# Designing a minibinder for a NadR/Ttd14 AAA domain-containing protein

The target is the NadR/Ttd14 AAA domain-containing protein from a Crocinitomicaceae bacterium.

Target sequence: MVNPVIRIAISGIESTGKTTLTAALAAAISAETAVEVARYDPRVQKETIGLSDLTRLAVAQLEACHAAEQRAEAAEKKIVISDSDSTVIRLWGRWKLRAEVCGLSELEEWADLTLLCAPNIPWEPDPLRSLPDSNDRMELHQLYIDDLRSRNDHPWTLIDGLTQEKRLEQSVRAVQSFRDTSVSNG

Starting binder: RRRRIPSARERRRYRLYVRLLRLALDALEDDDPDDEDENEEIRKVFEVAAKIFKGDSDDDMEELIEALR

This is the structural model for those sequences.
């Protein structure tokens, strides 16, 4: 087989169901997955993260994605789905630290297709007590949108279904549409 | 405009570059993460790695990666 693995990133801010969607989509389309390395990196687990920590984390995430591709190739799977990628780290650094993470602008974007999870949760559990958090969430979400729109010819789809089942359905359709289009352009 | 998936060779070469970056970053002393000197050292790692990536063959890059292990 000469076709390289298709790389899909599940992107978006925290608490938008990325990890759940990654697992569900991978099961639905028989894809390999890459975990979010930040979950297990001791640098993230300390109280203060600096820019150099984010650089190392981004390179580690990209290497983990590459390792998932090699596992997919060995298992004869055609798709890798990453729970986040280095873009998440870059935008978090821009938003939280108000700075560009050193070196990340030199890195190629890993994903062939990005599925952006929207923060439109169907439940409205607490009014206004989270107003600063709600504004921060929308501000950061807008950074993701702006970043994706600035990337000419990079395919991406907003995943905004009000249930995980609808989000999975959206994701399956987006992947199928990408595969159909990529074959004709490839 | 373009939805081209990179070739296997292009992807393999880039994987080598990223591994070179990771090993070079691991070789730096991990002191204060906000130290301006550390960030400058990281910038230099990226600069050198980019020159190697643009100039070296896959075999040369693999040799450098093995030497850094």
């Amino acid at each position: 087989m000469v076709n390289p693995v298709i790389r899909i990133a599940i992107s978006g801010i925290e608490s938008t169901g990325k990890t759940t969607l990654t697992a569900a989509l991978a099961a639905a389309i028989s894809a390999e997955t890459a975990v979010e390395v930040a979950r297990y990196d001791p640098r993230v687990q300390k109280e203060t993260i600096g820019l150099s920590d984010l650089t190392r984390l981004a390179v580690a995430q990209l290497e983990a994605c590459h390792a998932a591709e090699q596992r997919a190739e060995a298992a004869e799977k055609k798709i890798v789905i990453s729970d986040s990628d280095s873009t998440v780290i870059r935008l978090w650094g821009r938003w939280k630290l108000r700075a560009e993470v050193c070196g990340l602008s030199e890195l190629e974007e890993w994903a062939d297709l990005t599925l952006l999870c929207a923060p439109n949760i169907p439940w409205e559990p607490d009014p206004l007590r989270s107003l600063p958090d709600s504004n921060d969430r929308m501000e950061l979400h807008q950074l993701y949108i702006d970043d994706l729109r600035s990337r000419n010819d990079h395919p991406w789809t907003l995943i905004d279904g009000l249930t995980q089942e609808k989000r999975l359905e959206q994701s399956v359709r987006a992947v199928q549409s990408f595969r159909d289009t990529s074959v004709s352009n490839g | 405009r373009r939805r081209r998936i990179p070739s296997a060779r292009e992807r393999r070469r880039y994987r080598l570059y990223v591994r070179l970056l990771r090993l070079a970053l691991d070789a730096l002393e991990d002191d204060d993460p906000d130290d301006e000197d550390e960030n400058e050292e990281i910038r230099k790692v990226f600069e050198v790695a980019a020159k190697i990536f643009k100039g070296d063959s896959d075999d040369d890059m693999e040799e450098l990666i093995e030497a850094l292990r």

Each binding outcome is judged from a predicted structure, so structures and outcomes alike are computed, not measured.

## Design 1

In the starting binder, our first baseline, loop residue Ile5 rests on target Pro4, and Ile42 in helix 2 sits against target Ser52, Thr55 and Cys102. What does I5W/I42T do?

Result: Predicted binding is greatly reduced, and no reliable bound structure emerges. Threonine may be too small and polar to replace Ile42, or tryptophan too bulky for the loop, but the effects cannot be separated. The baseline stays.

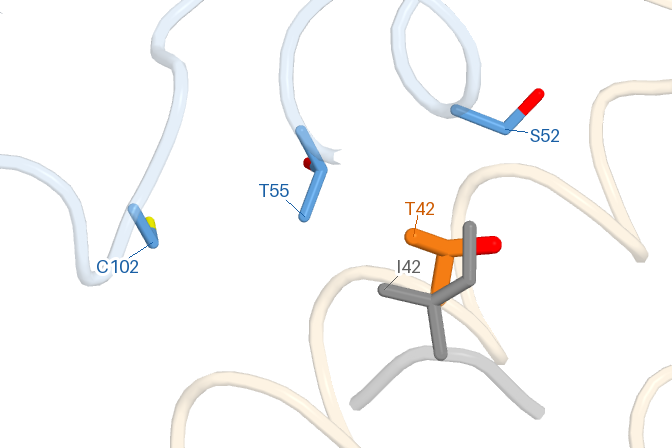
I42T beside target Ser52, Thr55 and Cys102, with the old side chain gray, the new one orange and target residues blue. Only one of the repeated predictions is pictured each time, with dashes for its possible hydrogen bonds; the text goes by what most predictions agree on, which may be fewer bonds.

## Design 2

Binder Arg1 has no lasting target contact, while Asn39 in helix 2 grazes target Leu51, Ser52 and Cys102. How does R1P/N39K fare?

Result: Predicted binding is essentially unchanged. Pro1 brushes target Asp153, Lys39 brushes target Cys102, and binder Ile42 loses its packing on that cysteine. Neither new residue gains a substantial contact, and neither is kept.

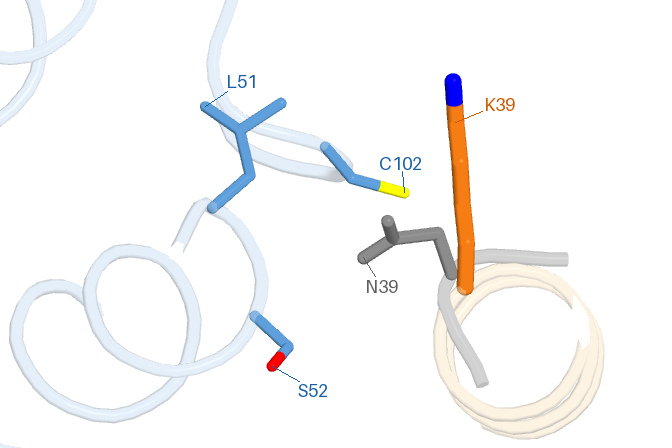
N39K with target Leu51, Ser52 and Cys102.

## Design 3

What happens when the binder's second helix receives N39Q/A50M?

Result: Predicted binding is improved. Gln39 packs against target Leu51, which asparagine only skimmed, and Met50 just reaches target Glu106, where alanine had no steady contact. Glutamine's extra methylene plausibly extends a neutral side chain far enough to meet the leucine, although methionine may also contribute. Both changes enter the baseline.

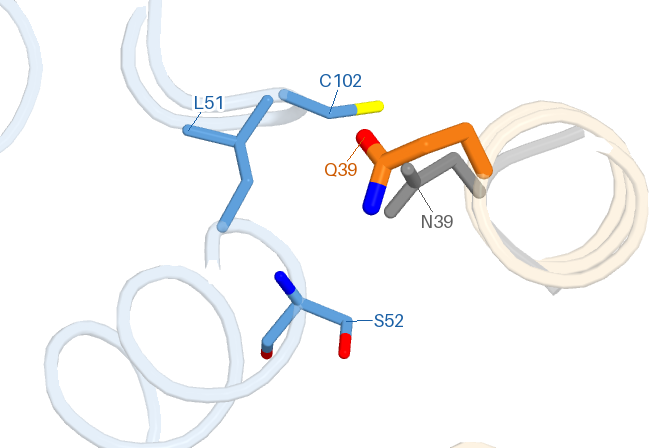
N39Q with target Leu51, Ser52 and Cys102.

## Design 4

I5P/K44E/E47R/G55T alters the binder's opening loop and three positions in helix 2. How does it compare with Design 3?

Result: This design is more likely to bind, by the model. Pro5 lies against target Val2, whereas Ile5 lay against target Pro4. The other three positions make no steady target contact before or after. Elsewhere, binder Tyr17 gains packing and a hydrogen bond with target Glu106, binder Tyr14 loses its packing and hydrogen bond with target Glu108, and binder Val18 leaves target Glu63.

Proline may stiffen the loop, and replacing glycine may steady the helix, but no single change can take the credit. All four carry forward into the new baseline.

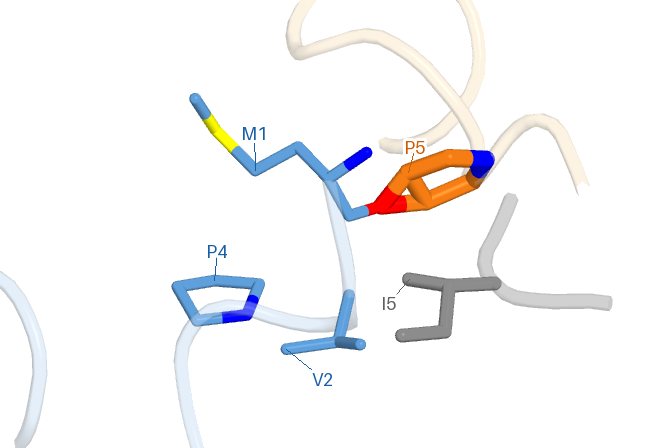
I5P with target Met1, Val2 and Pro4.

## Design 5

Binder Leu25 in helix 1 presses on target Val59, and its backbone hydrogen-bonds to target Arg56. Binder Asp35 in helix 2 has no regular target partner. What follows from L25M/D35E?

Result: Predicted binding is sharply reduced, and the model cannot place the binder with confidence. Leu25 is the likelier cause, since flexible methionine may fit the valine less snugly than branched leucine, but D35E is not ruled out. The baseline stays.

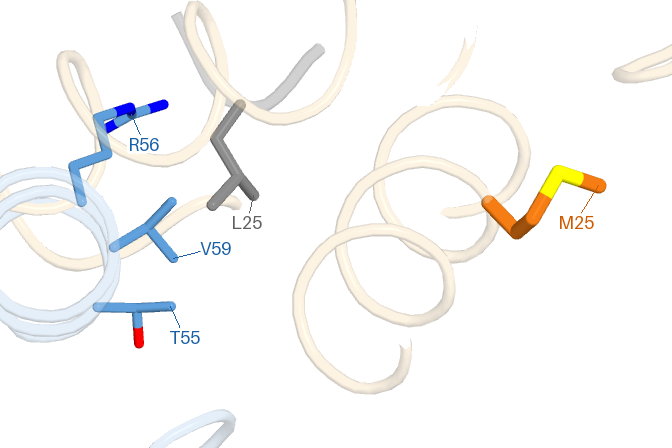
L25M laid onto the baseline pose, near target Thr55, Arg56 and Val59.

## Design 6

What is the effect of R11Y/D26E/E38Q/I42V, spread over binder helices 1 and 2?

Result: The model makes binding far less likely and finds no dependable pose. In the baseline, Arg11 meets target Pro4, Asp26 grazes target Arg56, and Ile42 covers target Ser52 and Cys102. Glu38 hydrogen-bonds to target Ser52 and forms a salt bridge with target Arg56. Neutral glutamine cannot keep that bridge, and valine offers less packing surface, so either could contribute. All four changes are dropped.

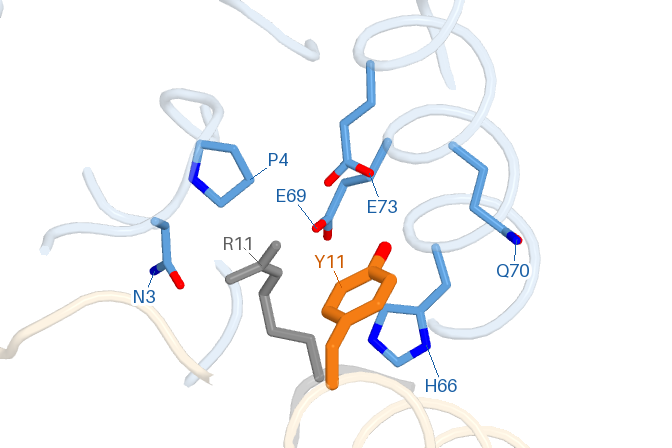
R11Y overlaid on the baseline pose, with target residues including Pro4, His66 and Gln70.

## Design 7

How does the binder respond to R15I/L21W/L25I/Q39D?

Result: Predicted binding is greatly reduced, with no trustworthy complex to inspect. In the baseline, Arg15 lies along target His66 and Gln70, Leu21 skims target Val59 and Glu106, Leu25 meets that same valine, and Gln39 meets target Leu51. Two beta-branched isoleucines and a large tryptophan may distort the contact face of helix 1, while aspartate puts a short, charged group near a leucine. None is kept.

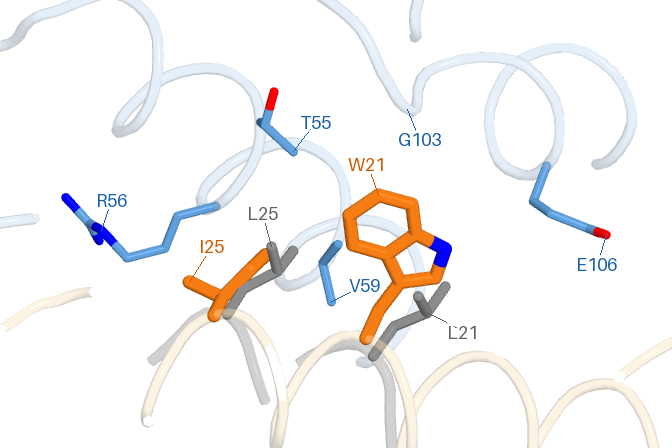
L25I and L21W with target Thr55, Arg56, Val59, Gly103 and Glu106.

## Design 8

Binder Leu21 and Leu25 lie one turn apart on helix 1. What does L21Y/L25K do?

Result: This design is much less likely to bind, by the model, and its placement is uncertain. Both leucines border target Val59, a nonpolar side chain that probably suits them better than a larger phenol ring and a charged amine. Lysine might also be repelled by target Arg56. The baseline stays.

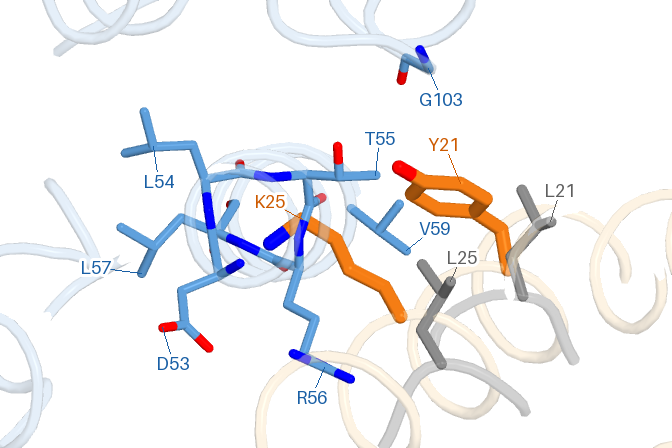
L21Y and L25K laid onto the baseline pose, with target residues including Thr55, Arg56 and Val59.

## Design 9

What comes of V18L/R22A/E38M/R43Y, two changes each in binder helices 1 and 2?

Result: Predicted binding is strongly reduced, and no convincing pose appears. In the baseline, Val18 nestles against target Leu62 and His66, and Arg43 brushes target Cys102. Arg22 lies across target Val59 and pairs with target Glu63, while Glu38 pairs with target Arg56. Alanine and methionine cannot form those salt bridges, a plausible cause, though leucine may also crowd its site. The changes are discarded.

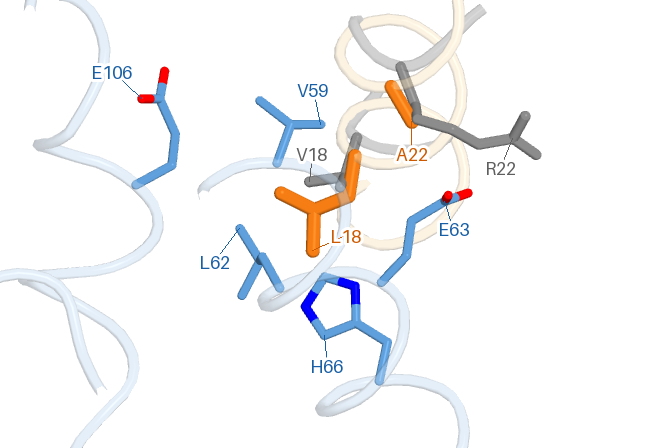
V18L and R22A overlaid on the baseline pose, with target Val59, Leu62, Glu63, His66 and Glu106.

## Design 10

Binder Ala27 in helix 1 has no steady target contact, and Arg43 in helix 2 only skims target Cys102. How does A27K/R43L fare?

Result: Predicted binding is greatly reduced. Leu43 now packs against the cysteine and Lys27 finds no target partner, but binder Arg19 loses its salt bridge to target Glu63. That loss may matter, although the contacts do not readily explain so large a drop. The baseline stays.

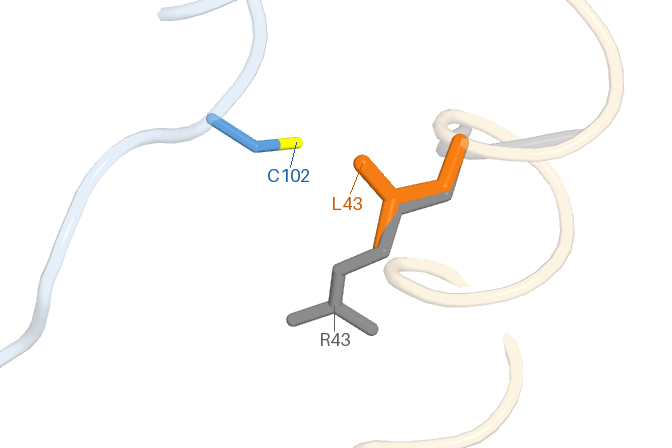
R43L beside target Cys102.

## Design 11

In binder helix 1, Ala8 makes no lasting target contact and Tyr14 leans on target His66. What happens with A8P/Y14E?

Result: The design is less likely to bind, by the model. Pro8 gains no contact, while Glu14 gives up the histidine and sits near target Glu108, a like charge. The pose shifts, and binder Tyr17 loses its hold on target Glu106. Binder Val18, Arg43 and Phe46 gain packing on target Glu63, Cys102 and Leu107, respectively. Losing the aromatic ring may outweigh these gains, though proline could also play a part. Neither change is kept.

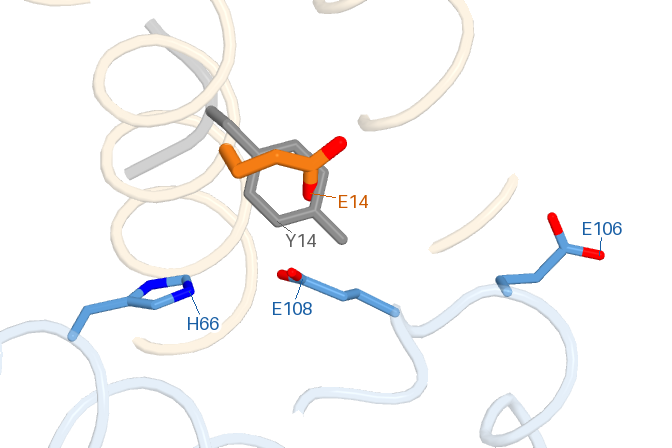
Y14E with target His66, Glu106 and Glu108.

## Design 12

E38D/Q39N shortens two neighboring side chains in binder helix 2 by one methylene each. What is the outcome?

Result: Predicted binding is reduced. Asp38 loses glutamate's contacts with target Ser52 and Arg56, and Asn39 trades packing on target Leu51 for a faint touch on target Cys102. Binder Pro33 and Arg43 pick up packing on target Gly50 and Cys102, respectively. Since the acid and amide groups are preserved, reach appears to matter here. The baseline stays.

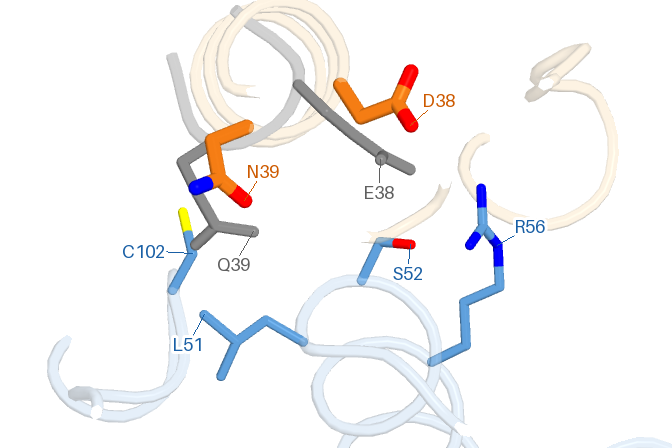
Q39N and E38D with target Leu51, Ser52, Arg56 and Cys102.

## Design 13

How does P5N/L25M/D26E/Q39N compare with the baseline?

Result: Modelled binding is far weaker, with no reliable pose. The changes replace three binder residues that pack on the target: Pro5 on target Val2, Leu25 on target Val59 and Gln39 on target Leu51. They also lengthen Asp26, which grazes target Arg56. L25M recurs from Design 5, adding to the suspicion against it without isolating it. Nothing carries forward.

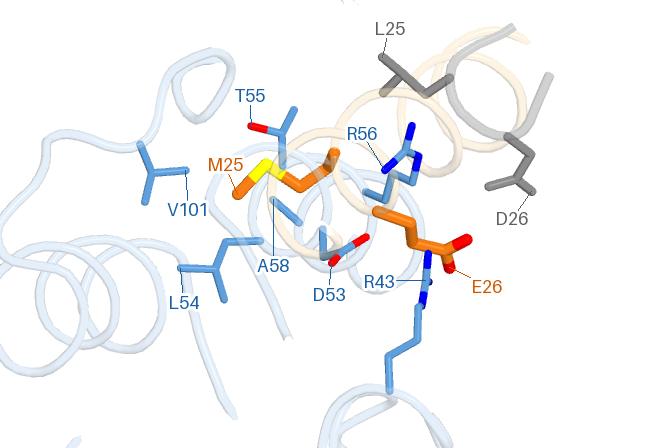
L25M and D26E laid onto the baseline pose, with target residues including Asp53, Thr55 and Arg56.

## Design 14

Y14E/V18I/D30E/D60Q involves binder helix 1, the following loop and helix 3. What does it do?

Result: Predicted binding is greatly reduced. Glu14 keeps contact with target His66 and forms a salt bridge with target Arg7, and Ile18 adds target Glu63 to valine's contacts. Glu30, like aspartate, pairs with target Arg56 near target Asp53, and position 60 stays out of contact.

These local contacts do not explain the drop. However, the pose shifts, as it did with Glu14 in Design 11, and the bridge from binder Arg19 to target Glu63 breaks, as in Design 10. Either may contribute. The baseline stays.

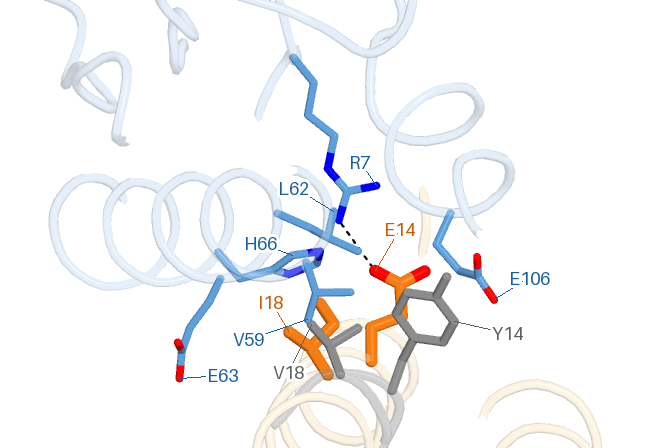
V18I and Y14E with target residues including Arg7, Leu62, Glu63 and His66.

## Design 15

What happens when the binder carries Y14R/D30L/E38A/F46Y?

Result: Binding is much less likely, by the model. Arg14 exchanges packing on target His66 for a salt bridge with target Glu106. In helix 2, Tyr46 keeps phenylalanine's packing on target Thr55 and Gly103 and hydrogen-bonds to that glycine's backbone, but leaves target Glu106. Binder Asp34 gains contacts with target Gly50 and Leu51.

Meanwhile, Leu30 only brushes target Ser52 and Arg56, and Ala38 has no steady contact. Both salt bridges to that arginine are gone, which may outweigh the gains. The changes are dropped.

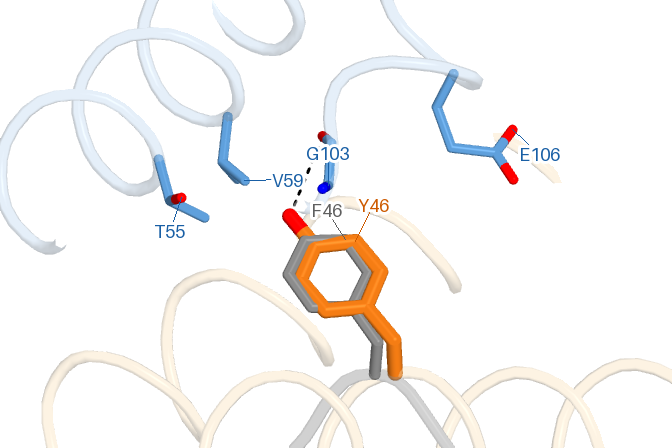
F46Y with target Thr55, Val59, Gly103 and Glu106.

## Design 16

L21A/L25Y shrinks one binder leucine near target Val59 and enlarges the other. How does it fare?

Result: Predicted binding is sharply reduced, and the model settles on no credible pose. Tyrosine may not fit where Leu25 meets the valine, and alanine may remove support beside it. Every replacement of Leu25 accompanies a similar outcome, suggesting that leucine's shape matters, although it is never changed alone. The baseline stays.

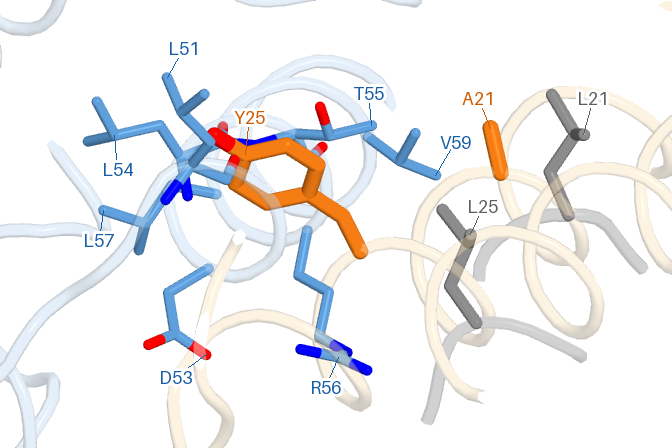
L25Y and L21A overlaid on the baseline pose, with target residues including Thr55, Arg56 and Val59.

## What the predictions favor

Design 4 is the best overall, carrying I5P/N39Q/K44E/E47R/A50M/G55T. Its predicted binding is improved over the start, and its interface is modelled with confidence.

Final binder: RRRRPPSARERRRYRLYVRLLRLALDALEDDDPDDEDEQEEIREVFRVAMKIFKTDSDDDMEELIEALR

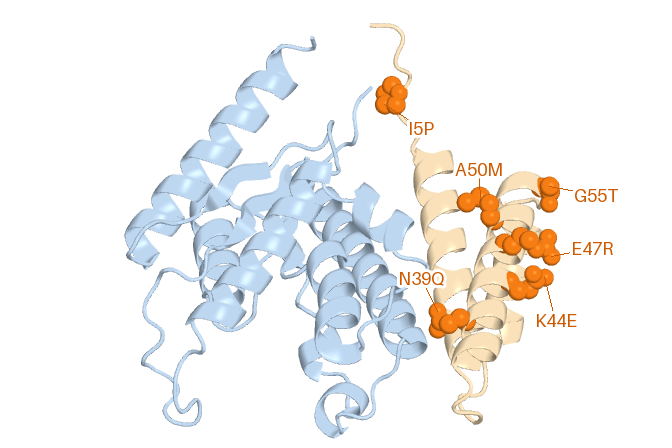
The final complex, with the target pale blue, the binder pale orange and side chains that differ from the start as orange spheres.

Because every design combines changes, preferences at single positions are inferences. On binder helix 1, the predictions favor an aromatic Tyr14 and a compact Val18 around target His66, and a nonpolar Leu25 on target Val59. Binder Arg19 and Arg22 supply positive charge for target Glu63, Arg15 lies along target His66 and Gln70, and Tyr17 hydrogen-bonds to target Glu106. Binder Pro5 and Arg11 cover the target's N-terminal loop.

Further along the binder, the predictions favor acidic Asp30 and Glu38 for target Arg56, and a neutral Gln39 long enough to reach target Leu51. Hydrophobic Ile42 covers target Ser52 and Cys102, and aromatic Phe46 covers target Thr55, Gly103 and Glu106.

They argue against replacing binder Leu25 or Tyr14, shortening or neutralizing Glu38, shrinking Ile42, or giving up the salt bridges to target Arg56 and Glu63 in exchange for new contacts elsewhere.